Engineer: The target is a small CPxCG-related zinc finger protein from Actinomycetes, possibly just one domain of it: MGEDWRLTGQEASLVGRPLRLARWVPYRPGWDHDHCEFCWAEISDDETSHADFSEAWVTADDNRTWVCPACFDDFRGRFGWTIVT

The starting nanobody, numbered sequentially along its chain, is: EVQLVESGGGLVQAGGSLRLSCAASGRTSGITDYGWFRQAPGKERTFVARIIVSTGDTYYADSVKGRFTISRDNAKNTVYLQMNSLKPEDTAIYYCAARVLYPDGRYAAYWGQGTQVTVSS

Backbone model:
Amino acid sequence: MGEDWRLTGQEASLVGRPLRLARWVPYRPGWDHDHCEFCWAEISDDETSHADFSEAWVTADDNRTWVCPACFDDFRGRFGWTIVT
Amino acid sequence: EVQLVESGGGLVQAGGSLRLSCAASGRTSGITDYGWFRQAPGKERTFVARIIVSTGDTYYADSVKGRFTISRDNAKNTVYLQMNSLKPEDTAIYYCAARVLYPDGRYAAYWGQGTQVTVSS
Repeated sequence: MGEDWRLTGQEASLVGRPLRLARWVPYRPGWDHDHCEFCWAEISDDETSHADFSEAWVTADDNRTWVCPACFDDFRGRFGWTIVT
Repeated sequence: EVQLVESGGGLVQAGGSLRLSCAASGRTSGITDYGWFRQAPGKERTFVARIIVSTGDTYYADSVKGRFTISRDNAKNTVYLQMNSLKPEDTAIYYCAARVLYPDGRYAAYWGQGTQVTVSS
């Protein structure tokens, strides 16, 4: 039933996770971008180069997995995300 | 890091075919999937096709189903997009992308520079 190309099983670990809206900052010195887990959009601090977003949703418990605003809106109901402020 | 280089673009008449290639180098052992995306001038980048390395499963945008085929050569770290029955609306810069899983569990997408495909009527 793979109706949406963004739903391919790697996202299964996101069910029920706490997400917070955050400005992107590097995970460590030299880490220069992350990507939306669903659509691969670039999430980084430079909107004029290749960044698609400089603010997006991130897993609040570990700060490791990012979801862009559009995919958040599309998938929040399916995944049951809790919002952390 | 992973570097991706697209090739095979060009000018083709409507109804024609082209085969795009995307060669990956660098940290290729961590690649989990490849995608093709495209962007027409002044438009946002849109999805074309995706292939999962571990399963071979493929996914396509509705606008290209039945006309485009994504495939992969395991031995060469190369992914292809066979484009048949090309239409003027397929005119765009085509980008290859790959996602890399790092040993510490971090995940990053990498993009190629793109190759131009122009379909004339």

Where does it sit?

Analyst: On a site formed by the target's strand residues His35 and Trp40 and loop residues including Trp5, Thr8, Trp31, His33, Glu37 and Arg64. The binder's CDR3 covers the target's Trp31, histidines and Arg64, its CDR2 meets Trp5 and Thr8, and several segments converge on Trp40. All structures and outcomes here are computed, with no experiment behind them.

Engineer: Each step edits the incumbent, the best design so far. Does D33N help or hurt?

Analyst: It is predicted to hurt. In the binder's CDR1, Asn33 rests against the target's Trp40 just as Asp33 does, without the charge. The binder's Arg99 trades a hydrogen bond to the target's Glu37 backbone for one to His35. These contacts offer no clear explanation, and the start remains the incumbent.

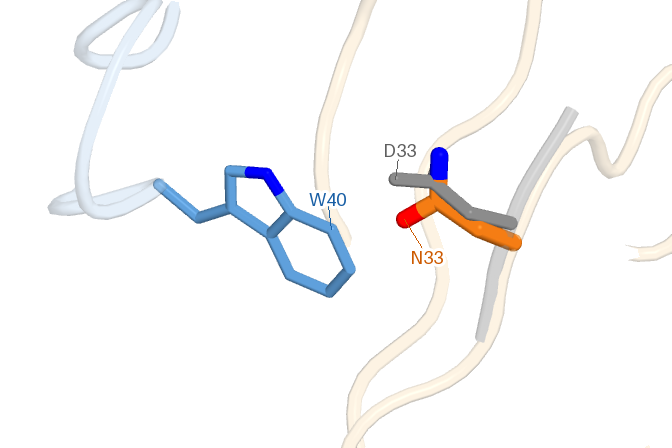
D33N beside the target's Trp40, with the old side chain gray, the new one orange and target residues blue. These views use one predicted model apiece and draw its polar contacts as dashes; the text follows the consensus of the predictions, so the two can differ.

Engineer: What is the binding consequence of A97L+A109T?

Analyst: Decline, as modelled. Both edits are in CDR3. Leu97 still touches the target's Trp40, but the binder's Trp111 no longer does. Thr109 keeps its backbone hydrogen bond to the target's His33 and loses the one to His35. Crowding near Trp40 is plausible, though neither edit can be singled out.

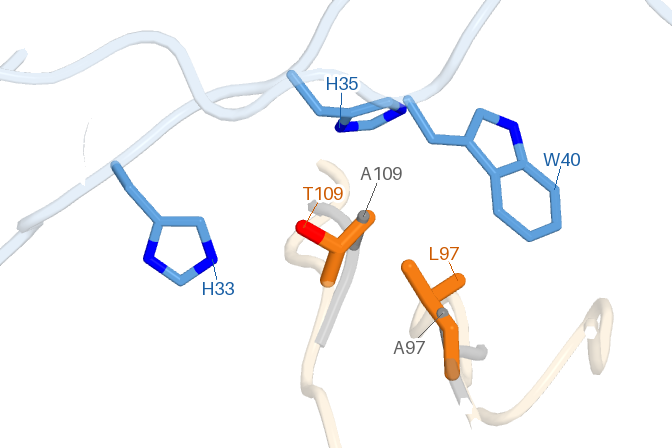
A97L+A109T with the target's His33, His35 and Trp40.

Engineer: Would ordering Y102E+A109L give me a better binder than I have now?

Analyst: Yes, a better one by prediction, and it becomes the incumbent. In CDR3, Glu102 gives up the tyrosine's contact with the target's Trp31 and finds no steady partner. Leu109 loses the backbone bond to the target's His35 but now lies against both that ring and Trp40. Bridging the rings with a hydrophobic side chain may outweigh the losses, although the edits share the credit.

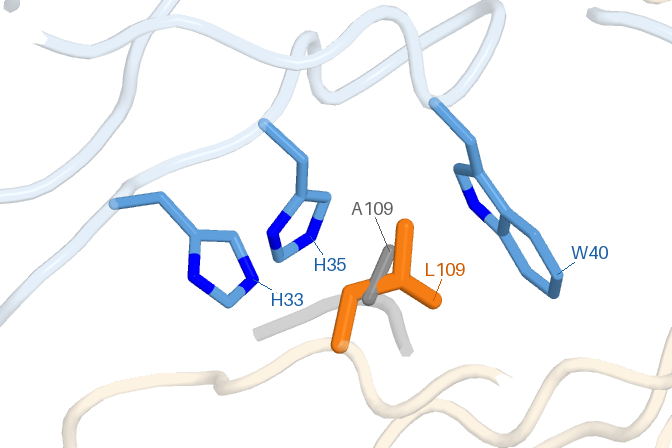
A109L with the target's His33, His35 and Trp40.

Engineer: Does I52F+Y107D reduce affinity for the target?

Analyst: Yes, it reduces the predicted affinity, so the incumbent stays. Phe52 in CDR2 meets the target's Thr8 and Gln10 as isoleucine does, while the binder's Tyr59 loses the target's Trp5. In CDR3, Asp107 replaces a lightly touching ring with a negative charge near the target's Glu37. Repulsion or the extra bulk at 52 could be responsible.

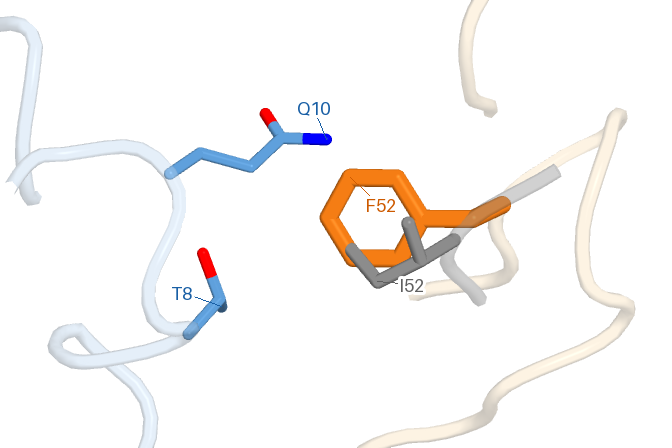
I52F with the target's Thr8 and Gln10.

Engineer: Can D104G+L109K be regarded as beneficial for engaging the target?

Analyst: No, it is predicted to be severely detrimental. The incumbent's Asp104, in CDR3, forms a salt bridge with the target's Arg28, and its Leu109 covers the target's His35 and Trp40. The variant has no reliable pose, so I can only infer that losing the bridge, loosening the loop or burying a lysine is costly.

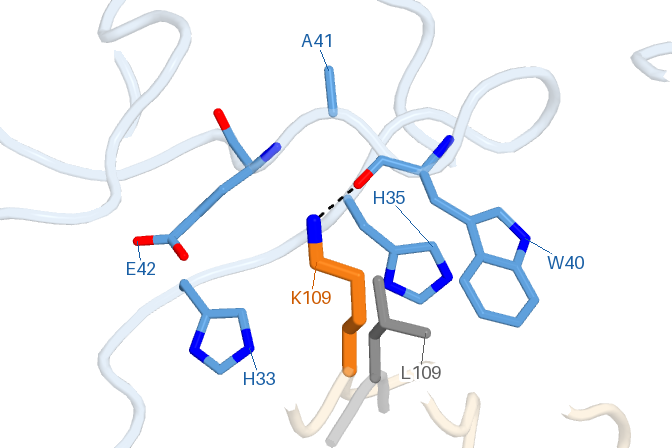
L109K with the target's His33, His35, Trp40, Ala41 and Glu42.

Engineer: What would you expect D33G to do to binding strength, if anything?

Analyst: I expect it to strengthen binding, and it joins the incumbent. Gly33 only grazes the target's Trp40, but the neighboring Thr32 gains a backbone hydrogen bond to the target's Gln10. The binder's Arg50 shifts from the target's Thr8 and Gln10 toward Trp5. Removing the side chain seems to let CDR1 settle closer.

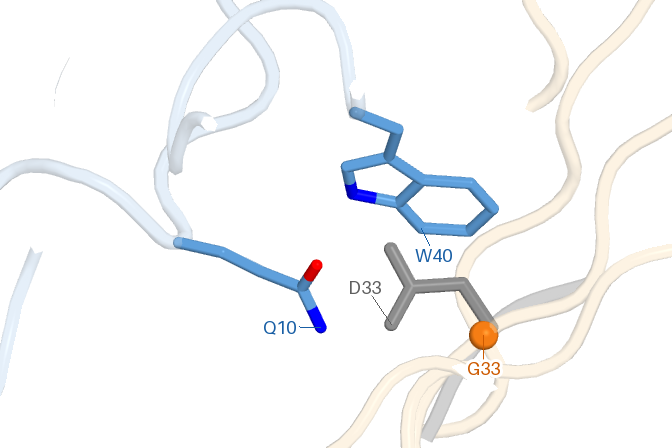
D33G with the target's Gln10 and Trp40.

Engineer: Does G33N help or hurt?

Analyst: It hurts in the prediction, so glycine stays. Asn33 touches the target's Trp40 and hydrogen-bonds to Gln10, but the binder's Thr32 and Arg99 lose their hold on that glutamine. The new bond apparently displaces more useful ones. Glycine outranks both side chains tried here.

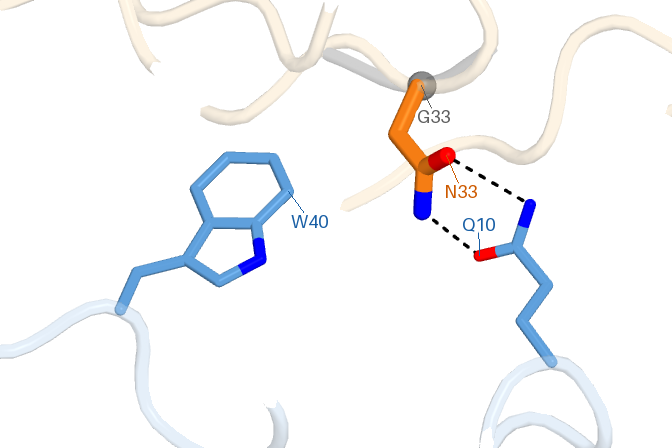
G33N with the target's Gln10 and Trp40.

Engineer: Give me a verdict on the effect of G35A on binding.

Analyst: Decline, computationally. The added methyl in CDR1 turns a glancing contact with the target's Trp40 into direct packing, and no other contact changes. The contacts do not explain the drop, though the ring may need the space that glycine leaves.

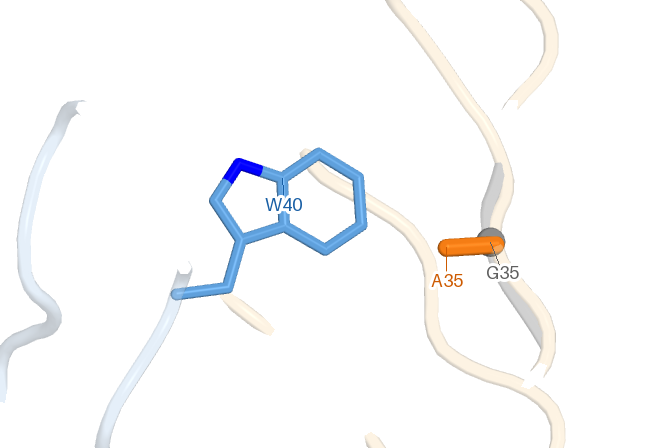
G35A beside the target's Trp40.

Engineer: Would I get a better binder by ordering D104L+A108F?

Analyst: No, a predicted equivalent, so neither edit is adopted at this step. Leu104 keeps the backbone bond to the target's Arg64 but loses aspartate's hydrogen bond to Tyr27. Phe108, also in CDR3, extends alanine's contact with the target's Trp31 to His33, and the binder's Arg106 gains a salt bridge with the target's Asp34. Gains and losses may cancel.

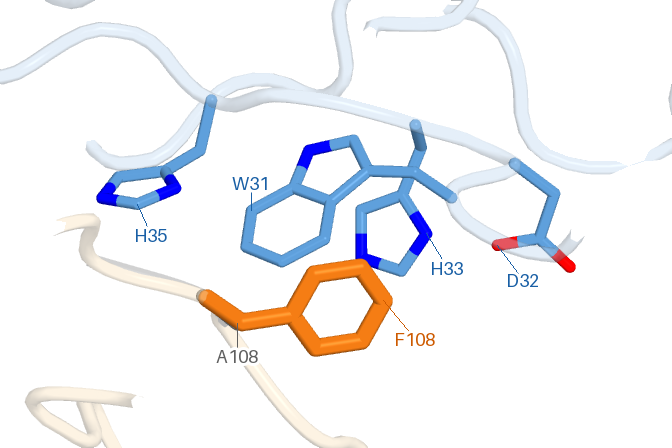
A108F with the target's Trp31, Asp32, His33 and His35.

Engineer: Does Y107F+A108F lower affinity?

Analyst: No, it raises the computed affinity, and both edits enter the incumbent. Phe107 brushes the target's Trp31 and His35 much as tyrosine does. Phe108 again spans the target's Trp31 and His33, this time with the binder's Asp104 retained, and the binder's Thr32 adds a side-chain bond to the target's Gln10. Aromatic packing is a likely contributor, but neither edit is tested alone.

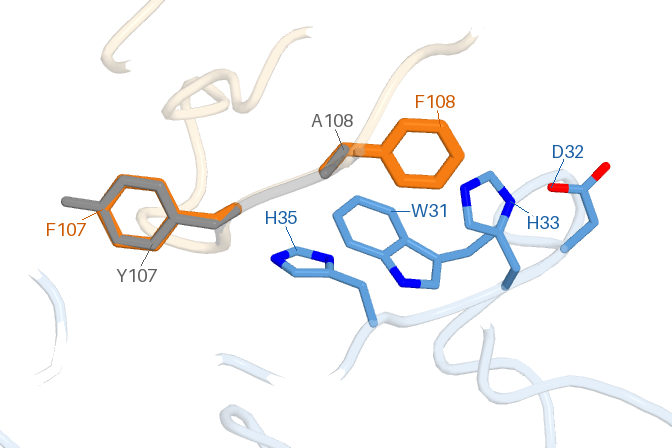
Y107F+A108F with the target's Trp31, Asp32, His33 and His35.

Engineer: Is A97I+G105I beneficial for engagement?

Analyst: No, it is modelled as detrimental and is dropped. Ile97 keeps alanine's contact with the target's Trp40, and Ile105 in CDR3 gains a backbone bond to the target's Arg64. However, the binder's Thr32 and Arg99 pull away from the target's Gln10. Bulk at 97 may shift the binder, which would also fit the leucine result, but both come with a second edit.

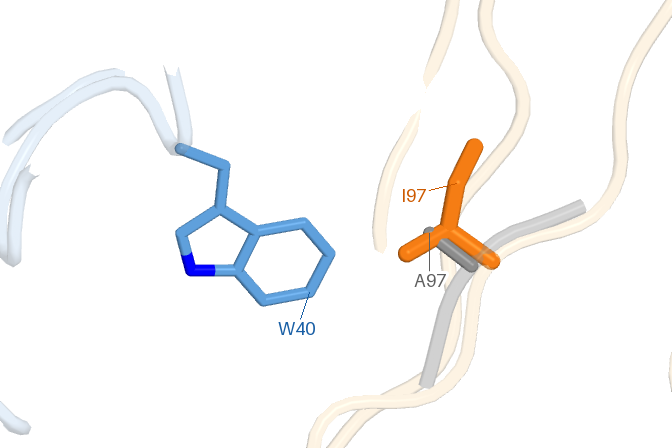
A97I beside the target's Trp40.

Engineer: What do you expect from I52V?

Analyst: Probably nothing, going by the prediction, so isoleucine stays. Valine still reaches the target's Thr8 and Gln10. The binder's Arg50 picks up the target's Thr8, while it and Thr32 each shed a hydrogen bond. A slightly shorter hydrophobic side chain seems sufficient.

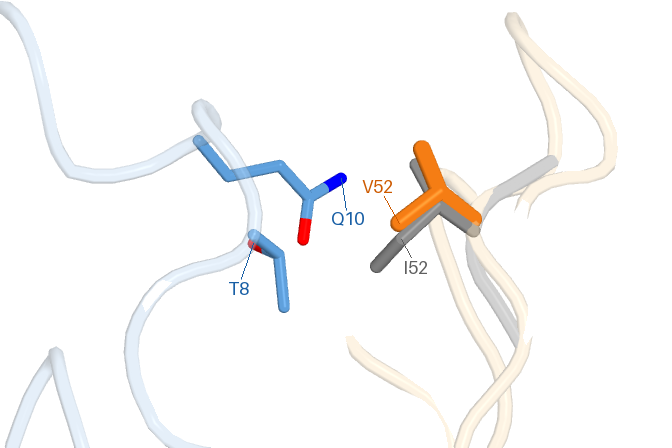
I52V with the target's Thr8 and Gln10.

Engineer: Does I52D+D104E help or hurt?

Analyst: It is predicted to hurt. Glu104 exchanges a hydrogen bond to the target's Tyr27 for packing on it and a salt bridge with Arg28. Asp52 has no lasting contact with the target's Thr8 or Gln10, and the binder's Thr32 also lets go of Gln10. I suspect the charge at 52, though the pair does not isolate it.

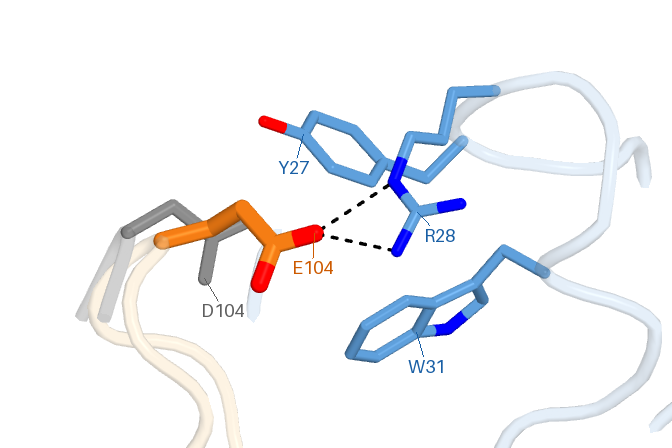
D104E with the target's Tyr27, Arg28 and Trp31.

Engineer: How would you sum up binding for D104Q+L109I?

Analyst: Decline, and a large predicted one. Gln104 loses the hydrogen bond to the target's Tyr27. Ile109 still lies on the target's His35 and Trp40 but loses its backbone bond to His33. Leucine at 104 forfeits the same Tyr27 bond in a neutral step, so I suspect isoleucine, whose branching close to the backbone may disturb the loop.

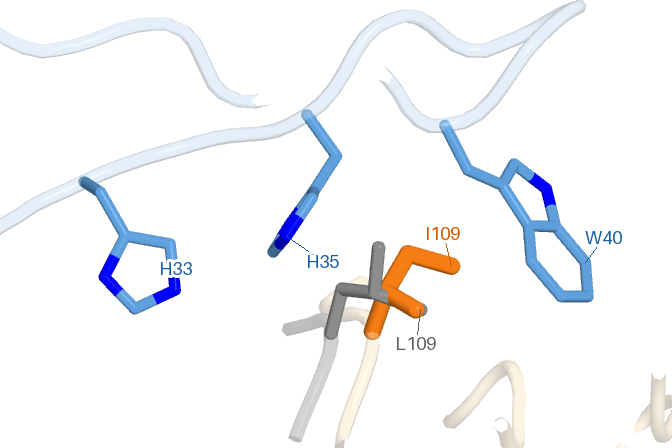
L109I with the target's His33, His35 and Trp40.

Engineer: Would ordering T32S give me a better binder?

Analyst: No, a worse one by prediction. Ser32 in CDR1 keeps the backbone bond to the target's Gln10 but loses the side-chain bond. Threonine's methyl may help orient its hydroxyl, although that bond also disappears in the neutral I52V step, so it is probably not the whole explanation.

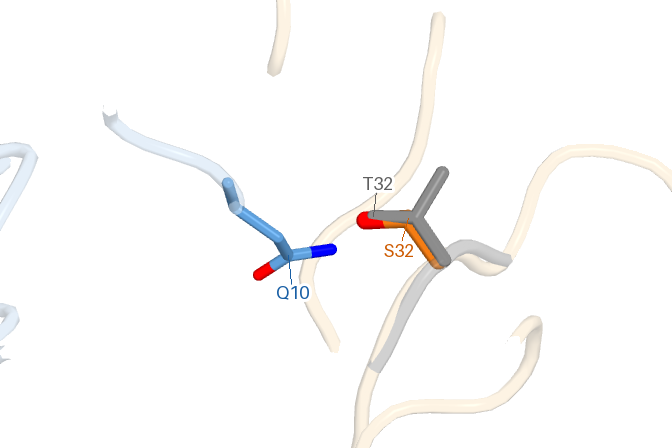
T32S beside the target's Gln10.

Engineer: Does R50Q+F107M reduce affinity?

Analyst: Yes, the modelled affinity falls. The binder's Arg50 in CDR2 hydrogen-bonds to the backbones of the target's Trp5 and Phe38 and lies against Trp5 and Trp40. Glutamine retains only the Trp5 bond and the Trp40 packing, and contacts with the target's Gln10 fade too. Met107 is as peripheral as phenylalanine, so losing arginine's reach is the likelier cause.

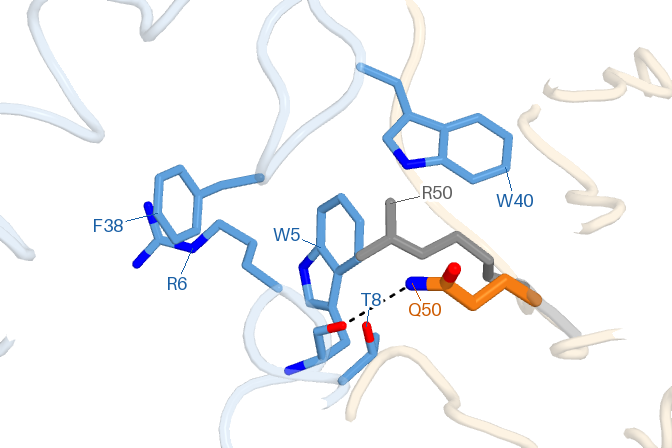
R50Q with the target's Trp5, Arg6, Thr8, Phe38 and Trp40.

Engineer: Can R50N+F108W be called beneficial?

Analyst: No, it is predicted to be strongly detrimental, and the incumbent stands. No dependable pose emerges, so the new contacts are unknown. Asparagine may be too short to span the target's Trp5 and Phe38 as arginine does, and tryptophan may overfill phenylalanine's place against the target's Trp31 and His33.

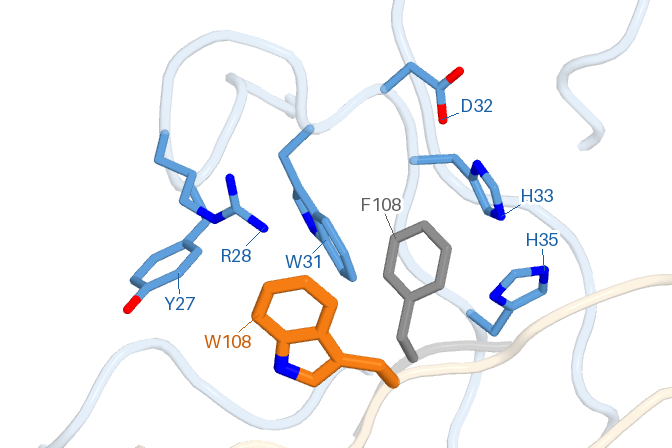
F108W with the target's Tyr27, Arg28, Trp31, Asp32, His33 and His35.

Engineer: What would you expect R99K+F108Y to do to binding strength?

Analyst: Probably nothing, as computed, so it is not adopted. Lys99 in CDR3 preserves arginine's salt bridge with the target's Glu37 and its packing on Trp40, and meets Gln10 through a hydrogen bond in place of packing. Tyr108 keeps the ring contacts and adds hydrogen bonds to the target's Asp32 and His33. These may only repay the cost of shedding water.

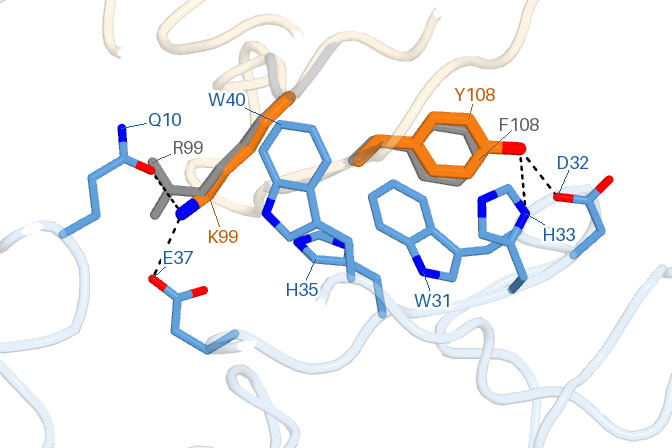
R99K+F108Y with the target's Gln10, Trp31, Asp32, His33, His35, Glu37 and Trp40.

Engineer: Which design comes out best?

Analyst: The one carrying D33G+Y102E+Y107F+A108F+A109L. It is predicted to bind far better than the start, with a confidently modelled interface: EVQLVESGGGLVQAGGSLRLSCAASGRTSGITGYGWFRQAPGKERTFVARIIVSTGDTYYADSVKGRFTISRDNAKNTVYLQMNSLKPEDTAIYYCAARVLEPDGRFFLYWGQGTQVTVSS

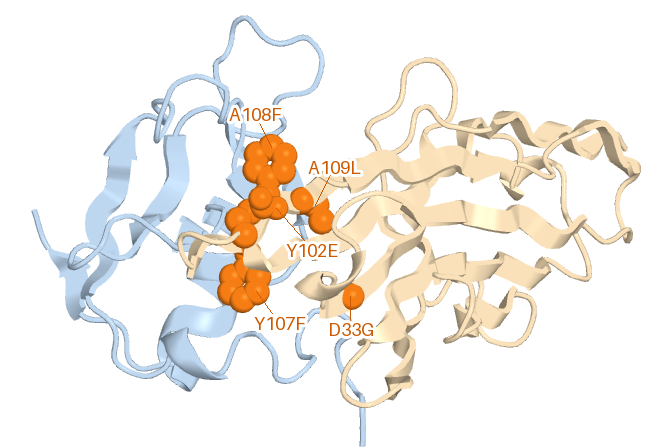
The whole final complex, with the target pale blue, the binder pale orange and side chains that differ from the start as orange spheres.

Engineer: What does this target want from a binder?

Analyst: The predictions favor hydrophobic cover for its exposed rings. In the binder, that means leucine at 109 across the target's His35 and Trp40, and phenylalanine or tyrosine at 108 against Trp31 and His33. They also favor room around the target's Trp40, with glycines at binder positions 33 and 35 and probably alanine at 97.

Around that core, the binder's Thr32 holds the target's Gln10, and isoleucine or valine at 52 meets Thr8 and Gln10. The binder's Arg50 reaches the target's Trp5 and Phe38 backbones, while a positive side chain at 99 pairs with Glu37. The binder's Asp104 and Arg106 engage the target's Tyr27 and Arg64, and its Phe47 and Tyr59 cover Trp5.

The predictions disfavor added bulk at binder positions 33, 35 and 97, serine at 32, shorter side chains at 50, aspartate at 52 or 107, and lysine or isoleucine at 109. Those at 32, 33 and 35 rest on single edits, while the others are inferred from pairs and are less certain.